Substitutions in a nanobody against a GIY-YIG domain-containing protein

The target is a GIY-YIG domain-containing protein from Pseudomonadota: MANEDRIIAVYMMANRKQGALYTGVTSHLVQRVWQHREGIFGGFTQKYGCKTLVWYELHDEISTAIAREKSLKSYRRKNKINLITERNPDWKDLWFEITG

The starting nanobody, numbered sequentially along its chain, is: QVQLQESGGGLVQAGGSLRLSCAASGNERSIRLLGWYRQAPGKEREFVAAIYGESFSWYADSVKGRFTISRDNAKNTVYLQMNSLKPEDTAVYYCASYASKYWGQGTQVTVSS

Folding the sequences together gives this model.
């Protein structure tokens, strides 16, 4: 019943505006982004310092989020940048948006 | 602004228990995500536990099963119950508002063998 923290999303982390990009999916967006920001999630984001949440898309079901993540991972880099820039042209850190 | 006030630190023998408290004041958004960090002498500050909202919490691997974070929203107070304490848990423990990057002054926990 802890629905206050169950936020199912596909998301992208970056290390700078138009920098290295990481695409992921989670059922607990706040915890996952916190892990990336702290550098304890490991892998790509730890290696390249991808600590800024620059894009996310909410989903009602984890299965649709997983399908969407797979689709986004096949995007060319320019198309990922376009998705981010369309909704977040300044590539602002969206952390306060999801924690508030 | 956010104010964070830790209490409950002290000296305890290995195997003992302590409960830390963090009294938080500030708007709800700025204190919705609260956590505990610790810093041992000569080491970097490390994450211990966090709580988001009423009851969603997570822990560093080194303290899982021994420490429990909890929250009393009526008092805007977060607790860290520390059981089965080890000398390696000796550190200054800090309460932090992660969303607003505010930190308390710290409370010393010393675990003697």
């Amino acid at each position: 019943m802890a629905n206050e923290d169950r936020i199912i999303a596909v998301y992208m982390m970056a290390n700078r505006k138009q920098g290295a990009l990481y695409t992921g999916v989670t059922s607990h967006l706040v915890q996952r982004v916190w892990q990336h920001r702290e550098g304890i999630f490991g892998g790509f984001t730890q290696k390249y310092g991808c600590k800024t949440l620059v894009w996310y898309e909410l989903h009602d079901e984890i299965s649709t989020a997983i399908a969407r993540e797979k689709s986004l991972k096949s995007y060319r880099r320019k198309n990922k940048i376009n998705l981010i820039t369309e909704r977040n042209p300044d590539w602002k850190d969206l952390w306060f948006e999801i924690t508030g | 602004q956010v104010q964070l006030q830790e209490s409950g630190g002290g000296l305890v023998q290995a195997g003992g228990s302590l409960r830390l408290s963090c009294a938080a004041s500030g708007n709800e958004r700025s204190i919705r995500l609260l956590g505990w960090y610790r810093q041992a002498p000569g080491k970097e500050r490390e994450f211990v536990a966090a709580i988001y909202g009423e009851s969603f919490s997570w822990y560093a691997d080194s303290v899982k099963g021994r420490f429990t974070i909890s929250r009393d929203n009526a008092k805007n107070t977060v607790y860290l119950q520390m059981n089965s304490l080890k000398p390696e848990d000796t550190a200054v423990y800090y309460c932090a508002s992660y969303a607003s990057k505010y930190w308390g002054q710290g409370t010393q926990v010393t675990v003697s063998s």

All structures and binding outcomes here are computational estimates, and none has been measured.

Step 1 is p.Ser55Asp + p.Ser100Ala, in the binder's CDR2 and CDR3. Against the target, this variant is predicted to perform worse than the running best, the starting design. Neither can be placed reliably on the target, so contacts cannot explain the difference.

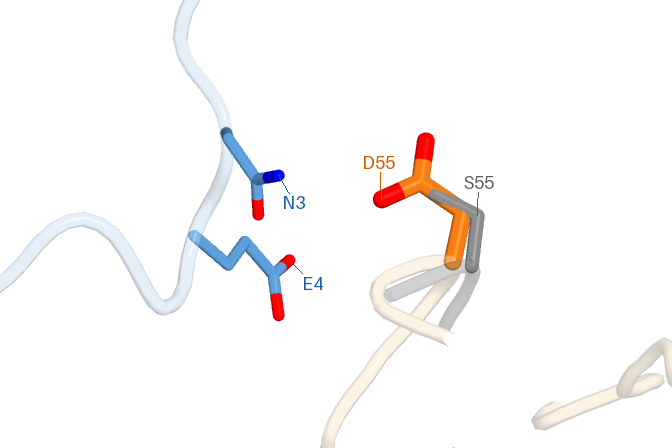
The p.Ser55Asp substitution, with the old side chain in gray, the new one in orange, and target Asn3 and Glu4 in blue. Here and below, any dashes link polar atoms that lie close in one sampled model; the discussion ignores those that don't recur across predictions.

Step 2 is p.Gly53Lys + p.Tyr98Arg, and its predicted affinity comes out behind the running best. CDR2 and CDR3 each gain a positive charge, but there is still no dependable binding geometry to interpret.

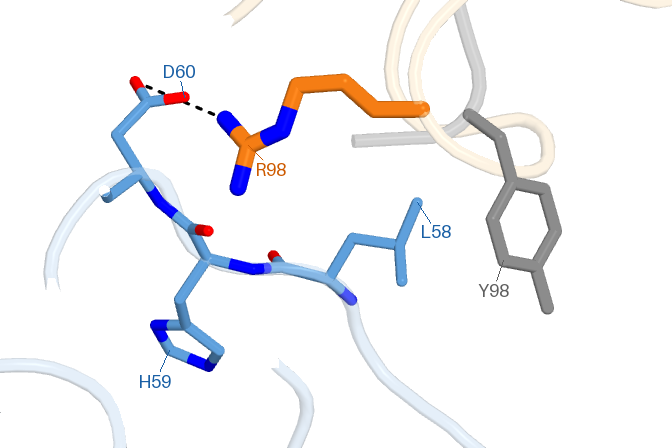
The p.Tyr98Arg substitution with target Leu58, His59 and Asp60, the old binder overlaid on the new pose.

Step 3 is p.Phe56Tyr + p.Ser100Pro. Its modelled association is strongly favored over the running best, and both substitutions carry forward. A well-defined interface appears. In CDR2, Tyr56 rests against target Asp5, His28 and Gln31 and hydrogen bonds to that glutamine, while Pro100 in CDR3 only grazes target Phe96. Tyrosine keeps the ring and adds a hydroxyl, which plausibly suits this polar patch. Proline may also help by stiffening its loop, so neither gets sole credit.

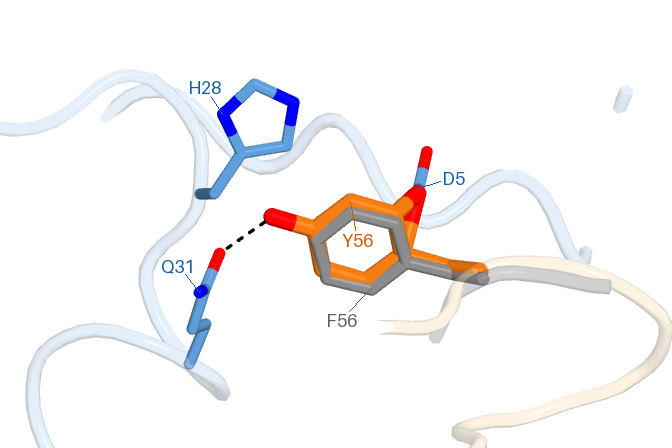
The p.Phe56Tyr substitution with target Asp5, His28 and Gln31.

Step 4, p.Leu33Met + p.Tyr56Asn + p.Ala99Met, is predicted to perform far worse than the running best. Beforehand, Leu33 in CDR1 lies against target Trp95, Ala99 in CDR3 meets target Trp95 and Phe96, and Tyr56 covers the polar patch. Afterward, the binder's placement is uncertain. The methionines may fit poorly against those aromatics, or the missing tyrosine ring may be the cost.

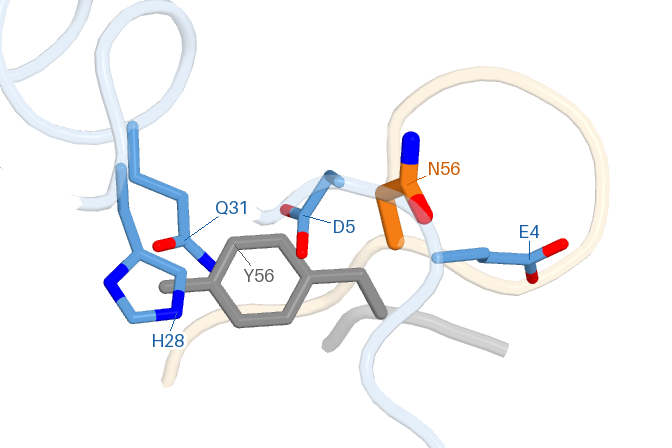
The p.Tyr56Asn substitution with target Glu4, Asp5, His28 and Gln31.

Step 5 is p.Leu33Glu + p.Pro100Ser + p.Lys101Arg, whose computed affinity falls far behind the running best. The substitutions put a charge where leucine meets target Trp95, remove the proline, and replace the CDR3 lysine that forms a salt bridge with target Glu38. No trustworthy complex emerges. Burying a carboxylate against tryptophan would be costly, though this step does not isolate that effect.

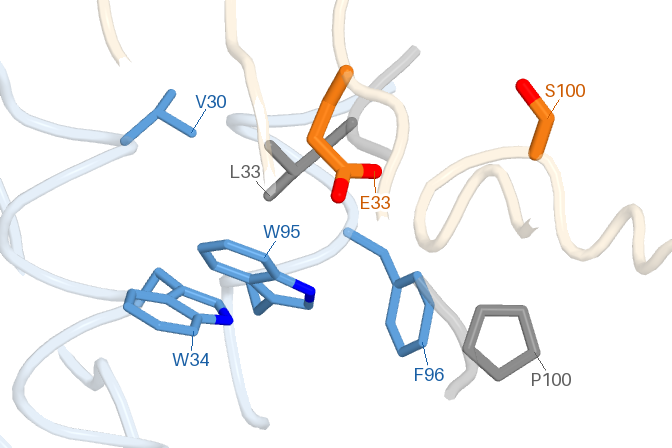
The p.Leu33Glu + p.Pro100Ser substitutions with target Val30, Trp34, Trp95 and Phe96.

In step 6, p.Tyr56Asn + p.Tyr98Lys, predicted association is heavily disfavored relative to the running best. Two binder rings go at once: Tyr56 from the polar patch, and Tyr98, which leans on target Trp34 and makes a backbone hydrogen bond to target Trp95. Lost aromatic packing is a reasonable guess, but the variant has no reliable pose to check it against.

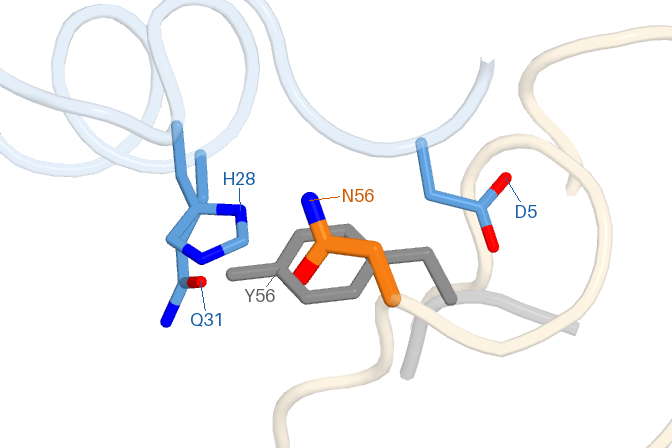
The p.Tyr56Asn substitution with target Asp5, His28 and Gln31.

Step 7, p.Arg32Lys + p.Tyr56Arg + p.Trp58Gln, is expected to perform far worse than the running best. The binder shifts. In CDR1, Lys32 forms salt bridges with target Glu4 and Asp5, where arginine only brushes target Thr99 and Gly100. Arg56 hydrogen bonds to target His28 and Gln31. In CDR2, Trp58's packing against target Gln31 and Trp34 gives way to Gln58 touching target Trp34 and Ile40 and bonding to target Gln35. Meanwhile, binder Leu33 leaves target Trp95, and binder Ala99 leaves target Phe96. The new polar contacts apparently do not repay the lost hydrophobic ones.

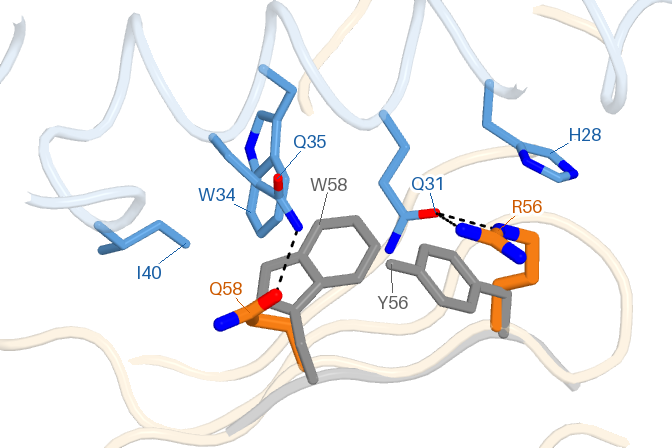
The p.Tyr56Arg + p.Trp58Gln substitutions with target His28, Gln31, Trp34, Gln35 and Ile40, the old binder overlaid on the new pose.

Step 8 is p.Leu33Ser + p.Tyr56Trp, and its predicted affinity comes out far behind the running best. The binding geometry becomes uncertain. Serine offers little of leucine's nonpolar surface to target Trp95, and tryptophan is bulkier than tyrosine and may not reproduce its bond to target Gln31. Either could be responsible.

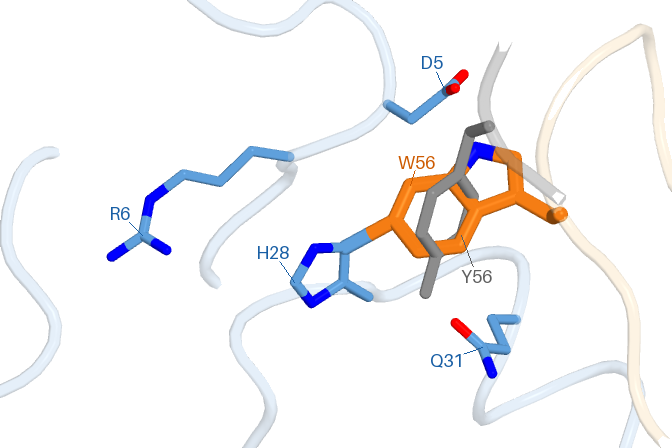
The p.Tyr56Trp substitution with target Asp5, Arg6, His28 and Gln31.

In step 9, p.Ile31Leu + p.Tyr98Leu, modelled association is favored over the running best, so both are kept. Position 31 in CDR1 has no consistent target contact with either side chain. Leu98 gives up tyrosine's contact with target Trp34 but retains the backbone hydrogen bond to target Trp95, and binder Ala99 now also reaches target Thr99. The ring at 98 therefore seems dispensable. CDR3 may settle more comfortably, although an indirect effect of Leu31 is also possible.

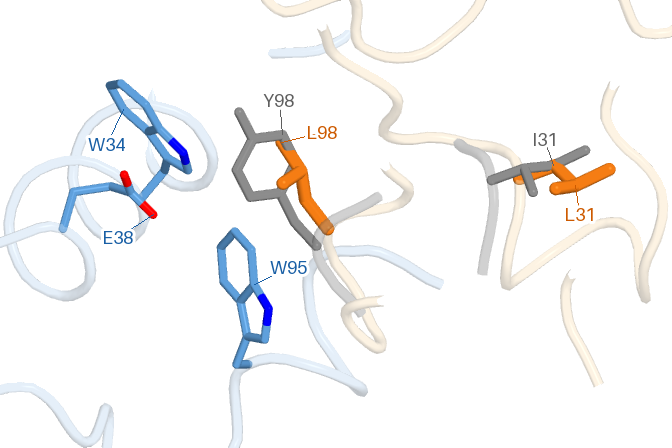
The p.Ile31Leu + p.Tyr98Leu substitutions with target Trp34, Glu38 and Trp95.

Step 10, p.Arg32Lys + p.Leu33Ile, is predicted to perform far worse than the running best. There, Arg32 sits against target Gly100 and Leu33 against target Trp95, whereas the variant cannot be positioned with confidence. Charge and hydrophobicity are conserved, which suggests that shape matters: isoleucine branches closer to the backbone, and lysine lacks arginine's flat guanidinium group.

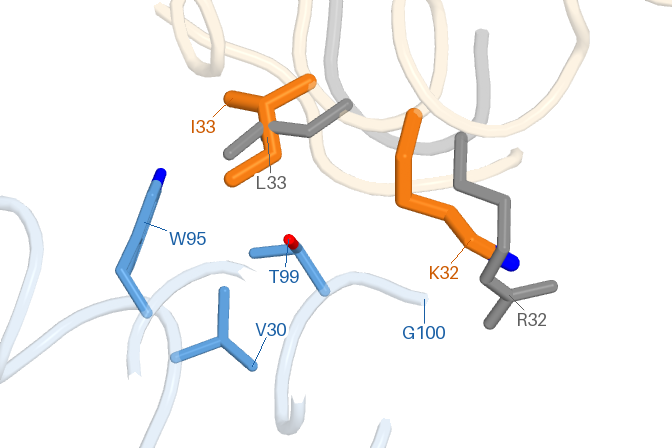
The p.Arg32Lys + p.Leu33Ile substitutions with target Val30, Trp95, Thr99 and Gly100.

Step 11 is p.Gly53Tyr + p.Tyr56Trp + p.Lys101Gln, with a computed affinity far behind the running best. Tyr53 makes fuller contact with target Glu4 than glycine does, but Trp56 keeps only target His28 of tyrosine's partners, and Gln101 loses the salt bridge to target Glu38. The binder moves, taking its Leu33 from target Trp95 to Trp34 and bringing its Glu28 near target Glu4, where the like charges probably repel.

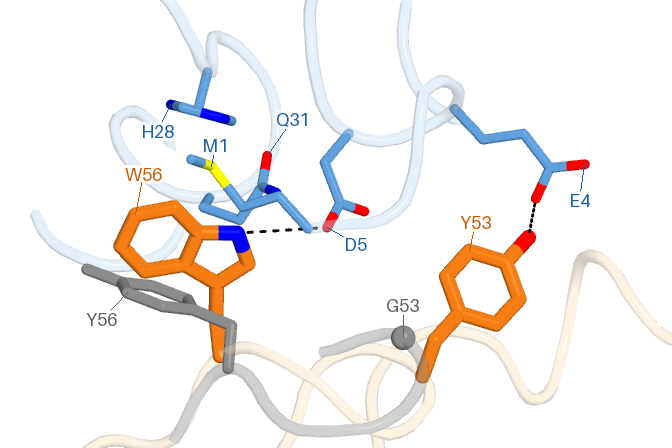
The p.Gly53Tyr + p.Tyr56Trp substitutions with target Glu4, Asp5, His28 and Gln31, the old binder overlaid on the new pose.

In step 12, p.Tyr56Asn + p.Ala99Gly + p.Lys101Asp, predicted association is strongly disfavored relative to the running best. Binder Asn56 and Ser55 gain hydrogen bonds to target Asp5, but position 56 no longer reaches target His28 or Gln31. Gly99 only skims target Trp95, Phe96 and Thr99, which alanine contacts firmly, and Asp101 cannot pair with target Glu38. Several contacts weaken together, so the blame cannot be divided.

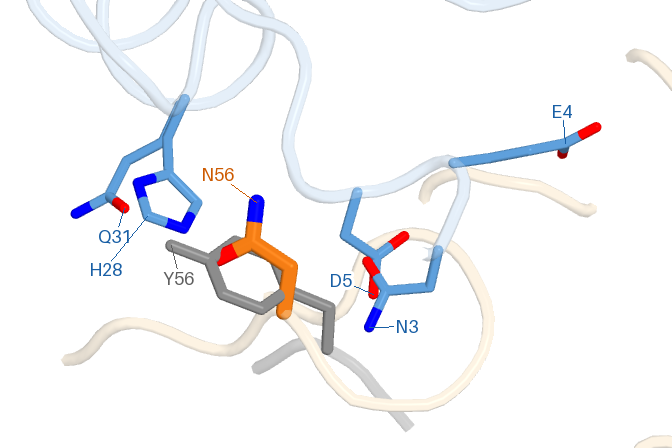
The p.Tyr56Asn substitution with target Asn3, Glu4, Asp5, His28 and Gln31.

Step 13, p.Arg32Tyr + p.Tyr52Val, is expected to perform far worse than the running best. Tyr52 in CDR2 spans target Glu4, Asp5, Val30 and Thr99 and hydrogen bonds to the backbone of target Ile98. Valine has neither that reach nor a hydroxyl, a likely reason why no convincing pose remains. Replacing Arg32 beside target Gly100 may contribute too.

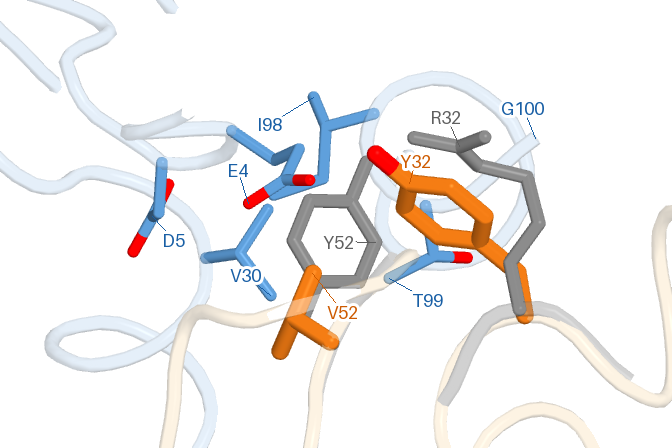
The p.Arg32Tyr + p.Tyr52Val substitutions with target Asp5, Val30, Ile98, Thr99 and Gly100, the variant overlaid on the earlier design's pose.

Step 14 is p.Tyr56Asn + p.Ala99Ser, and its modelled affinity comes out behind the running best. Ser99 keeps alanine's packing and adds hydrogen bonds to target Trp95 and Thr99. Asn56 again bonds to target Asp5 while giving up target His28 and Gln31. Elsewhere some packing is gained, but hydrogen bonds disappear between binder Tyr37 and target Glu38, and between binder Leu98 and target Trp95. The gains seem insufficient to offset these losses.

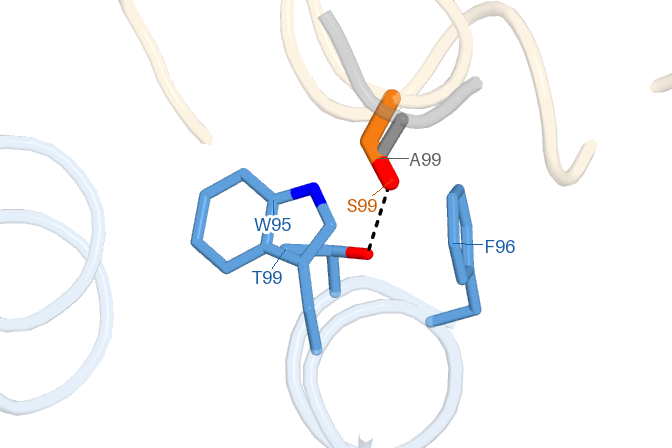
The p.Ala99Ser substitution with target Trp95, Phe96 and Thr99.

In step 15, p.Tyr52Gly + p.Tyr56Leu, computed association is heavily disfavored relative to the running best. Of the tyrosines' broad contacts, little survives: Gly52 just grazes target Asp5 and Gln31, and Leu56 meets only target His28. The binder slides, its Leu33 and Leu98 lose their hold on target Trp95, and its Glu28 approaches target Glu4. This suggests that one or both tyrosines help orient the whole nanobody.

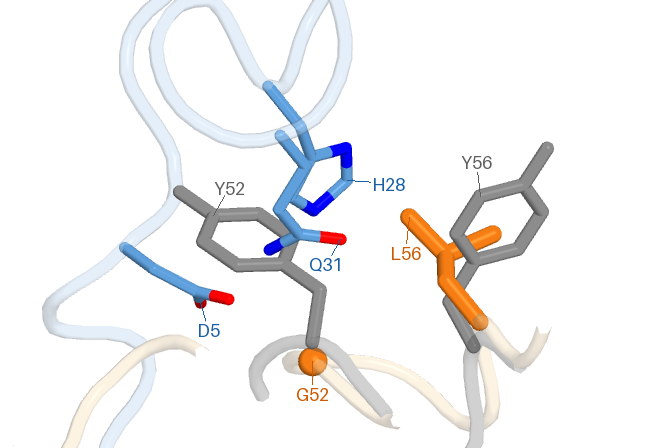
The p.Tyr52Gly + p.Tyr56Leu substitutions with target Asp5, His28 and Gln31, the old binder overlaid on the new pose.

Step 16, p.Arg29Ser + p.Ser30Asp + p.Ala99Gly, is predicted to perform better than the running best, and all three are kept. In CDR1, Ser29 touches target Gly100 as arginine does, and position 30 still has no lasting target contact. Gly99 trades alanine's packing for a backbone hydrogen bond to target Trp95. Binder Tyr56 gains a hydrogen bond to target His28, while the salt bridge from binder Lys101 to target Glu38 disappears. The interface may be seated better, but Gly99 also occurs in step 12, so it cannot be called beneficial by itself.

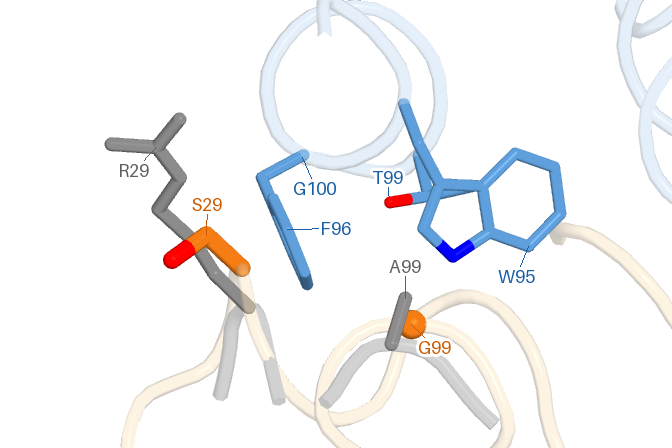
The p.Arg29Ser + p.Ala99Gly substitutions with target Trp95, Phe96, Thr99 and Gly100.

The overall best combines steps 3, 9 and 16, giving p.Arg29Ser + p.Ser30Asp + p.Ile31Leu + p.Phe56Tyr + p.Tyr98Leu + p.Ala99Gly + p.Ser100Pro. It has a confidently modelled interface and is predicted to bind far better than the start. Its sequence is: QVQLQESGGGLVQAGGSLRLSCAASGNESDLRLLGWYRQAPGKEREFVAAIYGESYSWYADSVKGRFTISRDNAKNTVYLQMNSLKPEDTAVYYCASLGPKYWGQGTQVTVSS

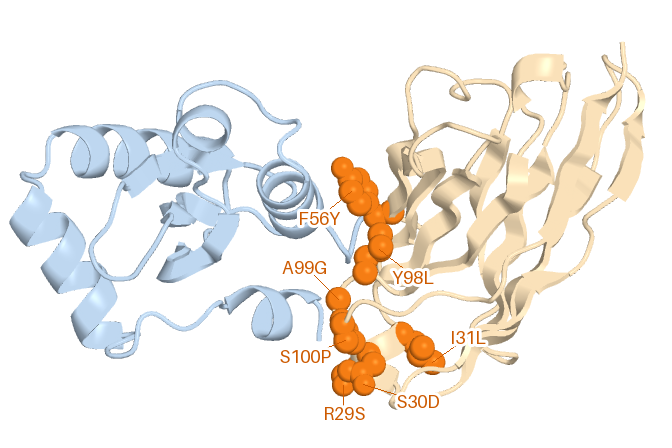
The whole final complex, with the target in pale blue, the binder in pale orange, and side chains that differ from the start as orange spheres.

For this target, the predictions favor an aromatic CDR2 that can also hydrogen bond. Binder Tyr56 covers target Asp5 and bonds to target His28 and Gln31, and binder Tyr52 bridges target Asp5, Ile7, Val30 and Thr99 while bonding to the backbone of target Ile98. Binder Trp58 and framework Phe47 meet target Trp34. Target Trp95 is best served by leucine at binder position 33 and backbone hydrogen bonds from Leu98 and Gly99, while binder Arg32 and Ser29 engage the target's terminal Gly100. The ring at binder position 98 and the salt bridge to target Glu38 appear optional.

The predictions disfavor every variant that replaces binder Arg32, Leu33, Tyr52, Tyr56 or Trp58, even conservatively, although none of these is changed alone. They also argue against adding polar contacts at the price of tyrosine packing, or shifting the binder so that its Leu33 leaves target Trp95.